# Side-chain recognition between a minibinder and a DUF2442 protein

The starting design is a 93-residue minibinder that lays its third strand alongside the N-terminal strand of its target, a DUF2442 domain-containing protein from Dyadobacter. All structures and binding outcomes described here are computed predictions, not measurements.

Target sequence: MTLTINVTAAEYLSDYKILVKFNDSTQQILDFEDFFIANPHPQHDIYRNKEHFKNFKIEKGTLVWGEDWDLIFPVEQLHAGHIQF

Starting design: SEELEELLEERVEELIEKKYGLSKDKFKVAVKIFNPKPGVLGVEIIVKFEKDGKKIIVYLFIIFENVGEEISEEEKEEIIDEAIKELEKFLDQ

Computed backbone of the complex, before any changes:
Amino acid sequence: MTLTINVTAAEYLSDYKILVKFNDSTQQILDFEDFFIANPHPQHDIYRNKEHFKNFKIEKGTLVWGEDWDLIFPVEQLHAGHIQF
Amino acid sequence: SEELEELLEERVEELIEKKYGLSKDKFKVAVKIFNPKPGVLGVEIIVKFEKDGKKIIVYLFIIFENVGEEISEEEKEEIIDEAIKELEKFLDQ
Repeated sequence: MTLTINVTAAEYLSDYKILVKFNDSTQQILDFEDFFIANPHPQHDIYRNKEHFKNFKIEKGTLVWGEDWDLIFPVEQLHAGHIQF
Repeated sequence: SEELEELLEERVEELIEKKYGLSKDKFKVAVKIFNPKPGVLGVEIIVKFEKDGKKIIVYLFIIFENVGEEISEEEKEEIIDEAIKELEKFLDQ
């Protein structure tokens, strides 16, 4: 059997944590704090503000921020439960 | 394995060139193949390019079940063909 993994739902929890659900009926609680600490950059830093961080979208099967996809993550990383950049 | 990754990468590049008429310097492809758990093969495909002035980023993660430790030449061809099929479907949406 072959299955392409996609994000199907996401919910902001608190701080920099998002509950993410996938089409294989699994889920992850992802914490983006360490990403922001390890990757300071003007393009990313606006999303350290929690009001902007909460304003994510599900597009093309993953999580994105910003109209121009200022911040976007590989589906595999979300599914595995760890972020690396 | 690195061989399967390279073969799939070449096939993805050919698809992008043919489908969009892009030279290789106009897009980027990355492929990672691994085992998330025993008997399961994970295939990650990343494609980045521009179309009509907009950035397009494709992140595909495909799970193949019942794939043993050693992958025969026949299985490699099947995995590549199915991965290309899934990518093409994604791109046509």

Binder residues F61, I63 and E65 form backbone hydrogen bonds with target residues I5, L3 and M1, respectively. The binder's I57 rests on target W69, and its Y59 on target I72, F73 and P74, while its F34, E44 and F61 gather around target E76. From the binder's second helix, E82 meets target T2, E86 hydrogen-bonds to target T4, and F90 lies against target K60.

Each mutant is made from, and compared with, the best design so far, called the parent. Mutations always refer to the binder.

## 1. F61H

F61H is predicted to weaken binding greatly. In the parent, this third-strand phenylalanine lies against target I5, E76 and H79, whereas the mutant cannot be placed reliably on the target. Histidine keeps a flat ring but is smaller and more polar, which suggests that the site needs hydrophobic surface.

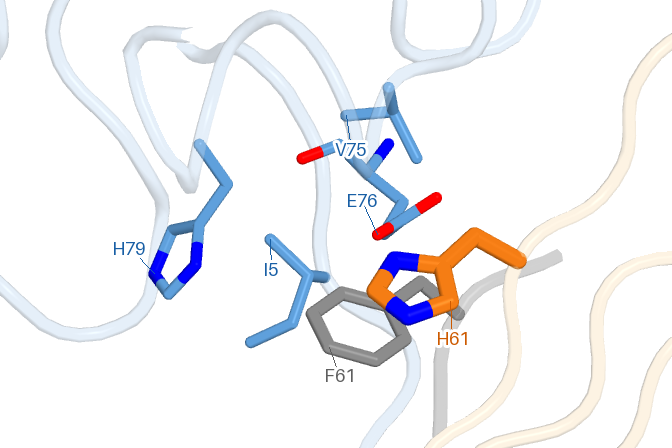
F61H, with the old side chain in gray, the new one in orange, and target I5, V75, E76 and H79 in blue. Each close-up shows one of several predicted models, with close polar atoms joined by dashes; only those that persist from model to model count as bonds in the text.

## 2. F61R

F61R is also predicted to be severely damaging, and it yields no dependable complex. Arginine could in principle pair with target E76, but its charged tip is probably a poor substitute for a phenyl ring beside the nonpolar target I5.

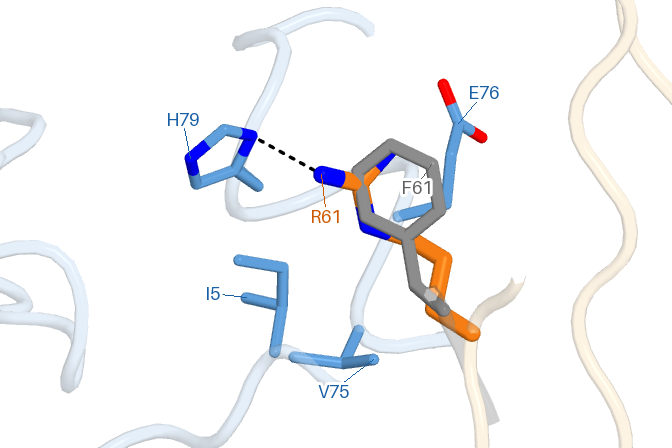
F61R beside target I5, V75, E76 and H79.

## 3. K55R

With K55R, predicted affinity decreases sharply. The parent's lysine, on the third strand, only grazes target W69, and the mutant's binding mode is uncertain. The charge is conserved, and so marginal a contact does not explain the loss.

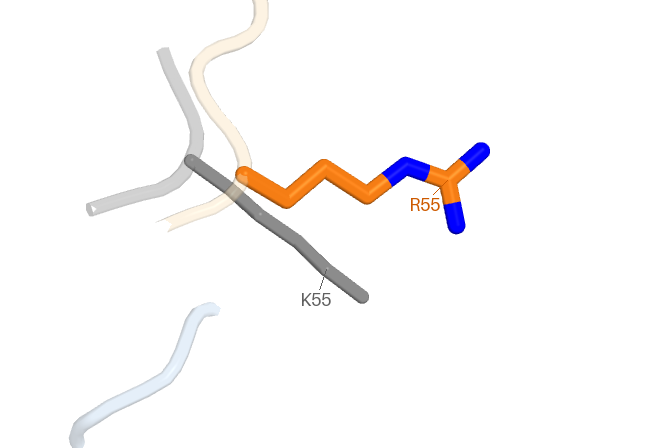
K55R laid onto the parent's pose, with no target residue near enough to draw.

## 4. I57L

The mutation I57L is predicted to be very harmful. Isoleucine rests against target W69, but with leucine no convincing bound arrangement emerges. The two are isomers, so shape is the likely cause: isoleucine branches next to the backbone, which suits a strand and may present a better surface to the tryptophan.

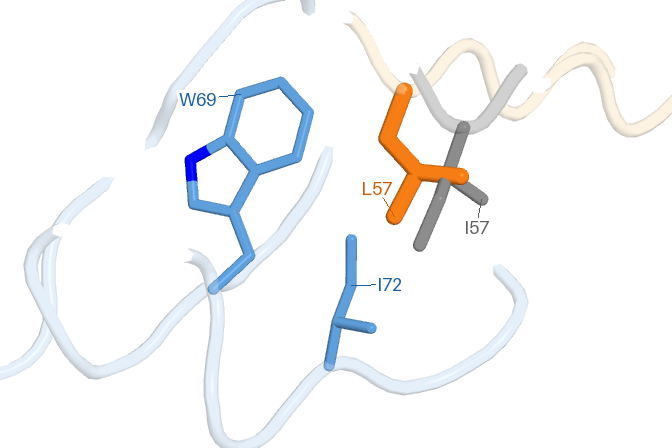
I57L near target W69 and I72.

## 5. F34T

F34T is predicted to weaken binding. Phenylalanine reaches from the first strand to lie against target E76, which the shorter threonine hardly meets. Binder F61 gains contact with target V75, but binder I57 loses target W69. The large ring may therefore help to seat the sheet as a whole.

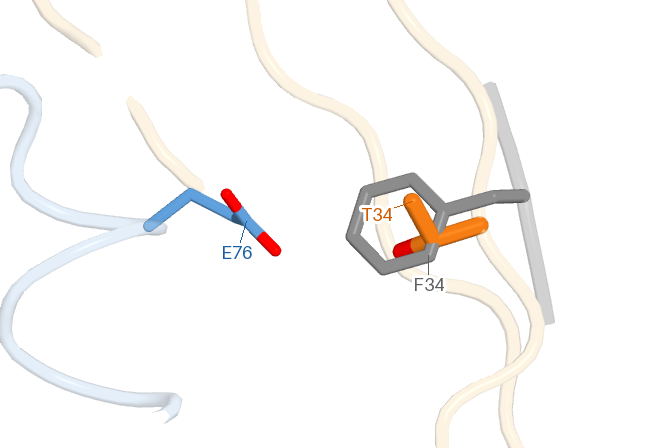
F34T beside target E76.

## 6. E88K

Predicted affinity decreases steeply with E88K. This second-helix glutamate has no persistent contact with the target, yet the mutant finds no well-defined place on it. The charge reversal might disturb interactions within the binder, although the interface contacts offer no explanation.

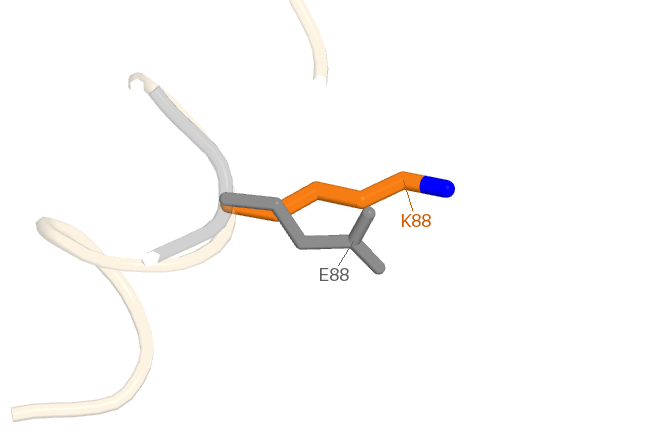
E88K, with no target residue close enough to show.

## 7. F90K

F90K is predicted to strengthen binding. Where phenylalanine simply leans on target K60, lysine hydrogen-bonds to target N6 and to the backbone of target K60. The binder's backbone at K90 and Q93 also forms hydrogen bonds with that target lysine. A flexible donor appears to suit these polar loops better than an aromatic ring does. This mutant becomes the parent.

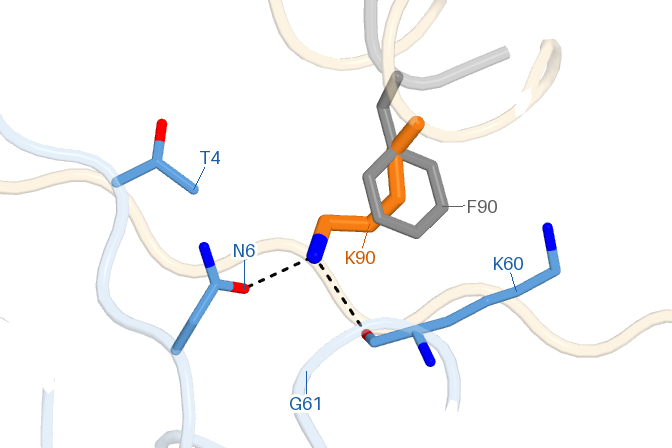
F90K among target T4, N6, K60 and G61.

## 8. F61G

In the new parent, F61G is predicted to be highly damaging. Glycine removes the side chain that meets target I5, E76 and H79, and no reliable complex is obtained. Its flexibility may also loosen the strand where it pairs with target I5.

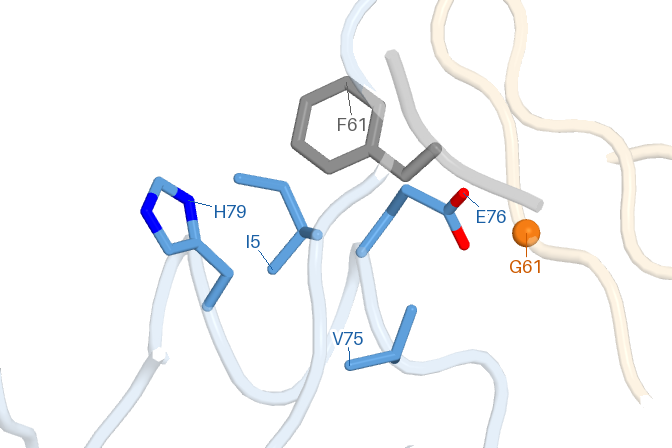
F61G with target I5, V75, E76 and H79.

## 9. I62L

I62L is predicted to weaken binding substantially. The third-strand isoleucine brushes target T2, L3 and T4, and leucine brushes only L3 and T4. Binder E82 gains a hydrogen bond to target T2, while the backbone of binder K90 loses its bond to target K60. These modest shifts hardly account for the result, which may reflect poorer support for the pairing strand.

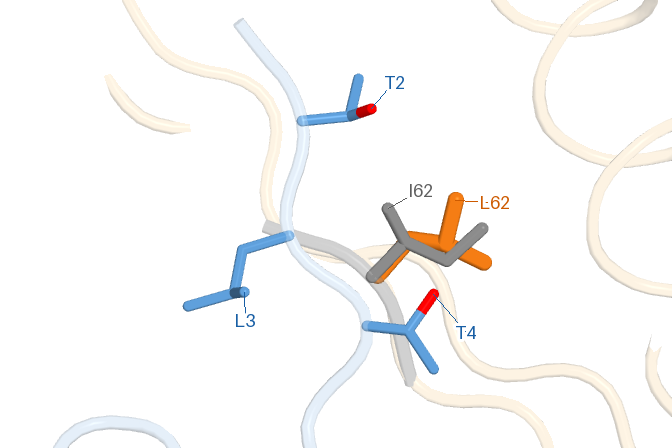
I62L alongside target T2, L3 and T4.

## 10. L7E

The L7E mutation is predicted to be severely harmful. Leucine lies in the first helix and makes no lasting target contact, but the mutant has no trustworthy bound position. If that leucine helps hold the binder together, a charge in its place could unsettle the fold that presents the interface.

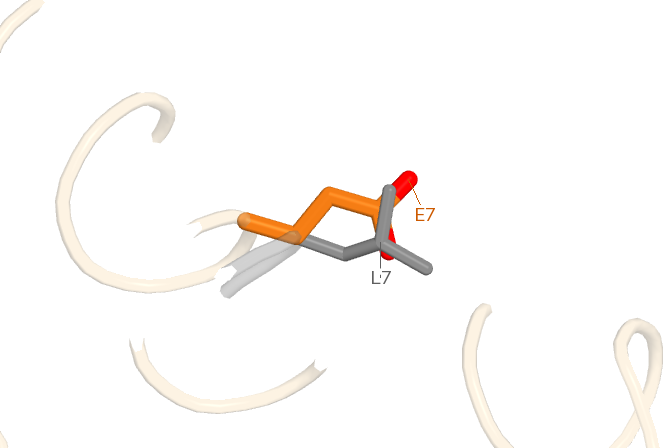
L7E, with no target residue within drawing range.

## 11. E65W

E65W brings a large decrease in predicted affinity. The parent's glutamate lies against target M1 and pairs with it through the backbone; the mutant's placement is unresolved. Tryptophan has the same backbone groups, so its bulk or the loss of charge is the more plausible cause.

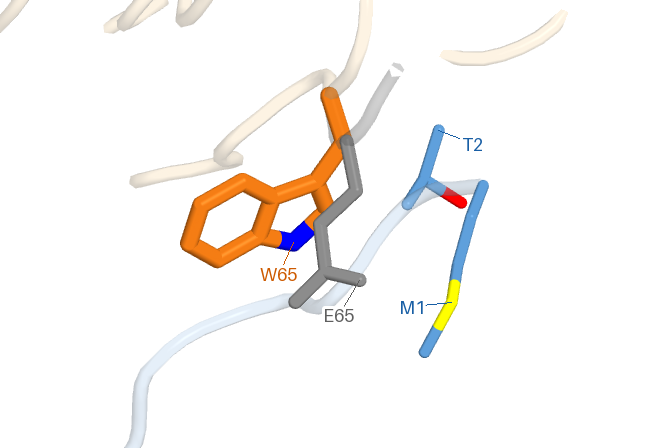
E65W next to target M1 and T2.

## 12. Y59L

Y59L is predicted to be advantageous. The third-strand tyrosine spans target I72, F73 and P74, whereas leucine settles against target T62 and I72, and binder I46 now meets target P74. The smaller aliphatic side chain may let the sheet fit this largely nonpolar patch more closely. The gain comes despite the loss of hydrogen bonds from the backbone of binder K90 and Q93 to target K60. Y59L is carried forward with F90K.

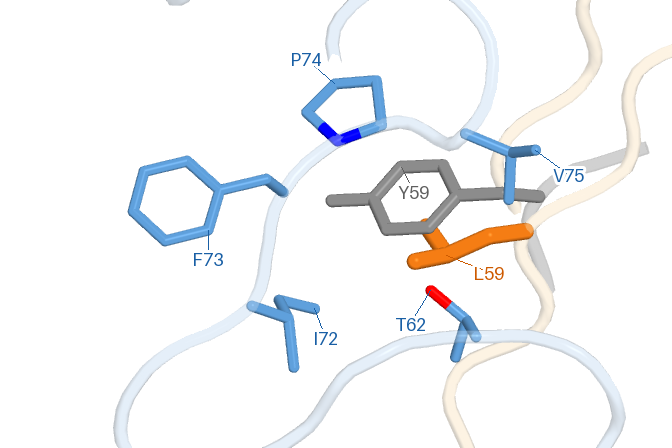
Y59L with target T62, I72, F73, P74 and V75.

## 13. P36E

Predicted affinity increases with P36E. The first-strand proline has no regular target partner. Glutamate puts a negative charge near target E76, which would ordinarily be unfavorable, and binder F61 loses contact with target H79. The contacts thus do not explain the gain; removing proline may allow a more regular strand. The parent now carries P36E, Y59L and F90K.

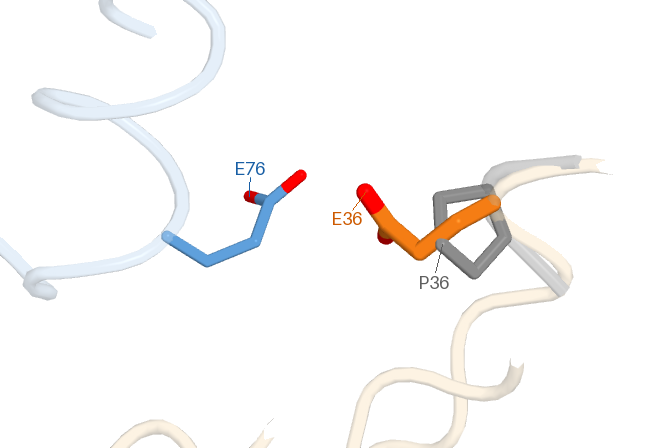
P36E near target E76.

## 14. A30L

A30L is predicted to be harmful. Neither side chain at this first-strand position consistently reaches the target, although binder F61 regains its contact with target H79. The larger leucine may crowd the binder's own packing and alter the interface indirectly.

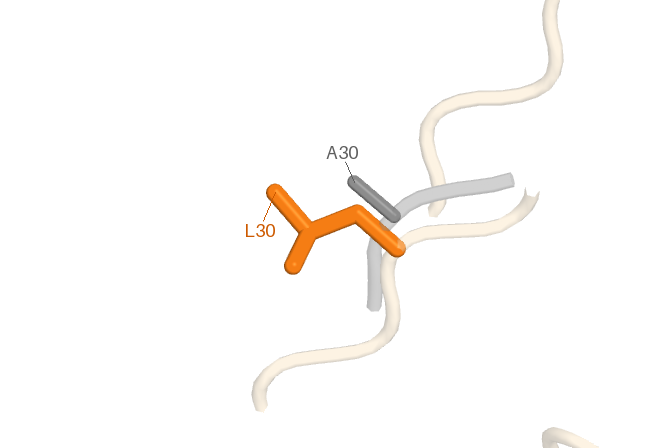
A30L, with no target residue near enough to appear.

## 15. F61H

Repeated in the current parent, F61H is again predicted to weaken binding greatly. This time the complex can be examined. Histidine keeps the backbone bond to target I5 and the contacts with target I5, V75 and E76, and it adds target H79. Binder K32 gains a salt bridge to target E76, and binder E36 no longer sits close to that like charge. These apparent benefits do not rescue the mutant, which supports the inference that position 61 needs a hydrophobic side chain.

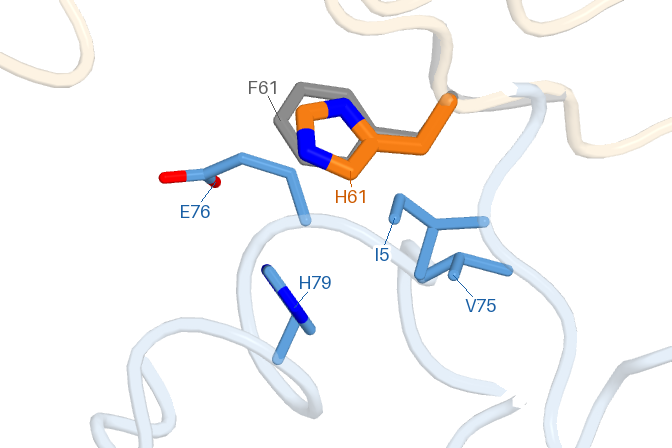
F61H in the current parent, beside target I5, V75, E76 and H79.

## 16. I62M

With I62M, predicted affinity decreases. Methionine rests against target T4, where isoleucine only skims target T2, L3 and T4, and binder F61 again reaches target H79. Like leucine, methionine lacks a branch at the β-carbon, so both results fit the idea that strand support matters more here than direct contact.

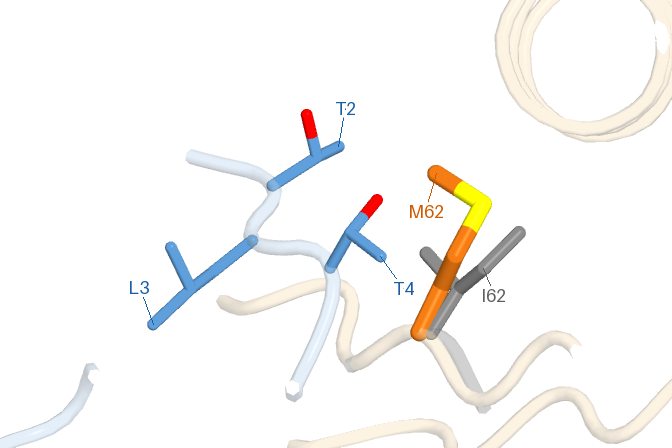
I62M alongside target T2, L3 and T4.

## 17. E10K

E10K is predicted to be harmless, leaving binding about the same. Neither residue at this first-helix position engages the target steadily, and the site probably faces solvent, where either charge is acceptable. The parent is retained.

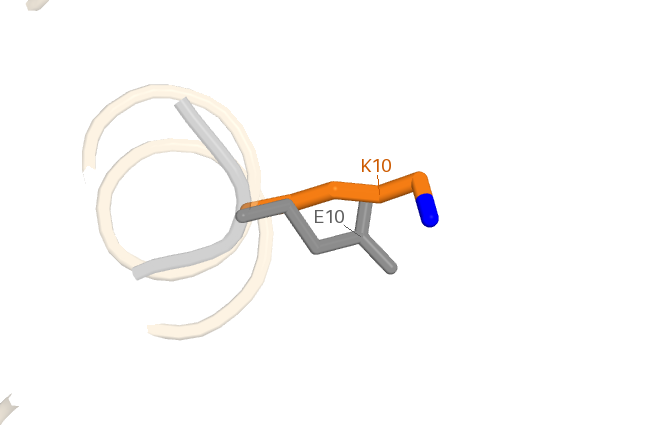
E10K, with no target residue close enough to draw.

## What the target asks of a binder

The best design in the series combines P36E, Y59L and F90K. It is predicted to bind far better than the starting design, through a confidently modelled interface.

Final design: SEELEELLEERVEELIEKKYGLSKDKFKVAVKIFNEKPGVLGVEIIVKFEKDGKKIIVLLFIIFENVGEEISEEEKEEIIDEAIKELEKKLDQ

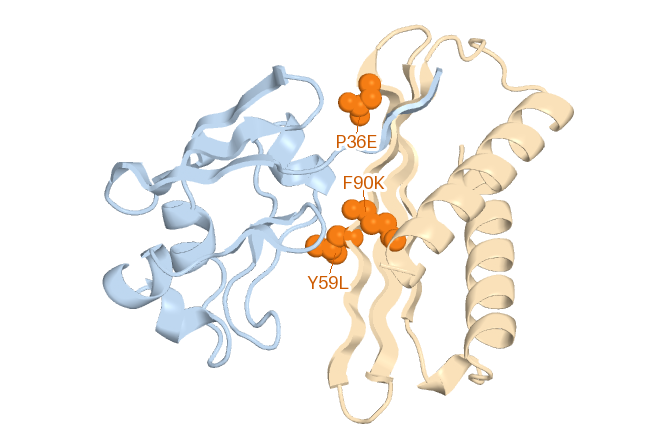
The whole final complex, with the target in pale blue, the binder in pale orange, and the side chains changed by P36E, Y59L and F90K as orange spheres.

The predictions favor a binder strand whose positions 61, 63 and 65 pair with the backbone of target I5, L3 and M1. Phenylalanine at binder position 61, against target I5, V75 and E76, is strongly preferred to histidine, arginine or glycine. Along the same strand, the favored residues are isoleucine at 57 for target W69 and I72, a compact leucine at 59 for target T62 and I72, and a β-branched isoleucine at 62. On the flanks, binder position 34 does better with a large ring against target E76, and position 90 with a flexible hydrogen-bond donor for target N6 and the backbone of target K60. Glutamate is preferred to proline at binder position 36, perhaps for the sake of the strand.

The predictions argue against tryptophan at binder position 65, and against assuming that conservative mutations such as K55R, I57L and I62L are safe. They also favor keeping binder L7 and E88, although neither has a steady partner on the target. An added contact is not enough to raise predicted affinity: each side chain apparently has to suit both the surface it meets and the fold that holds it.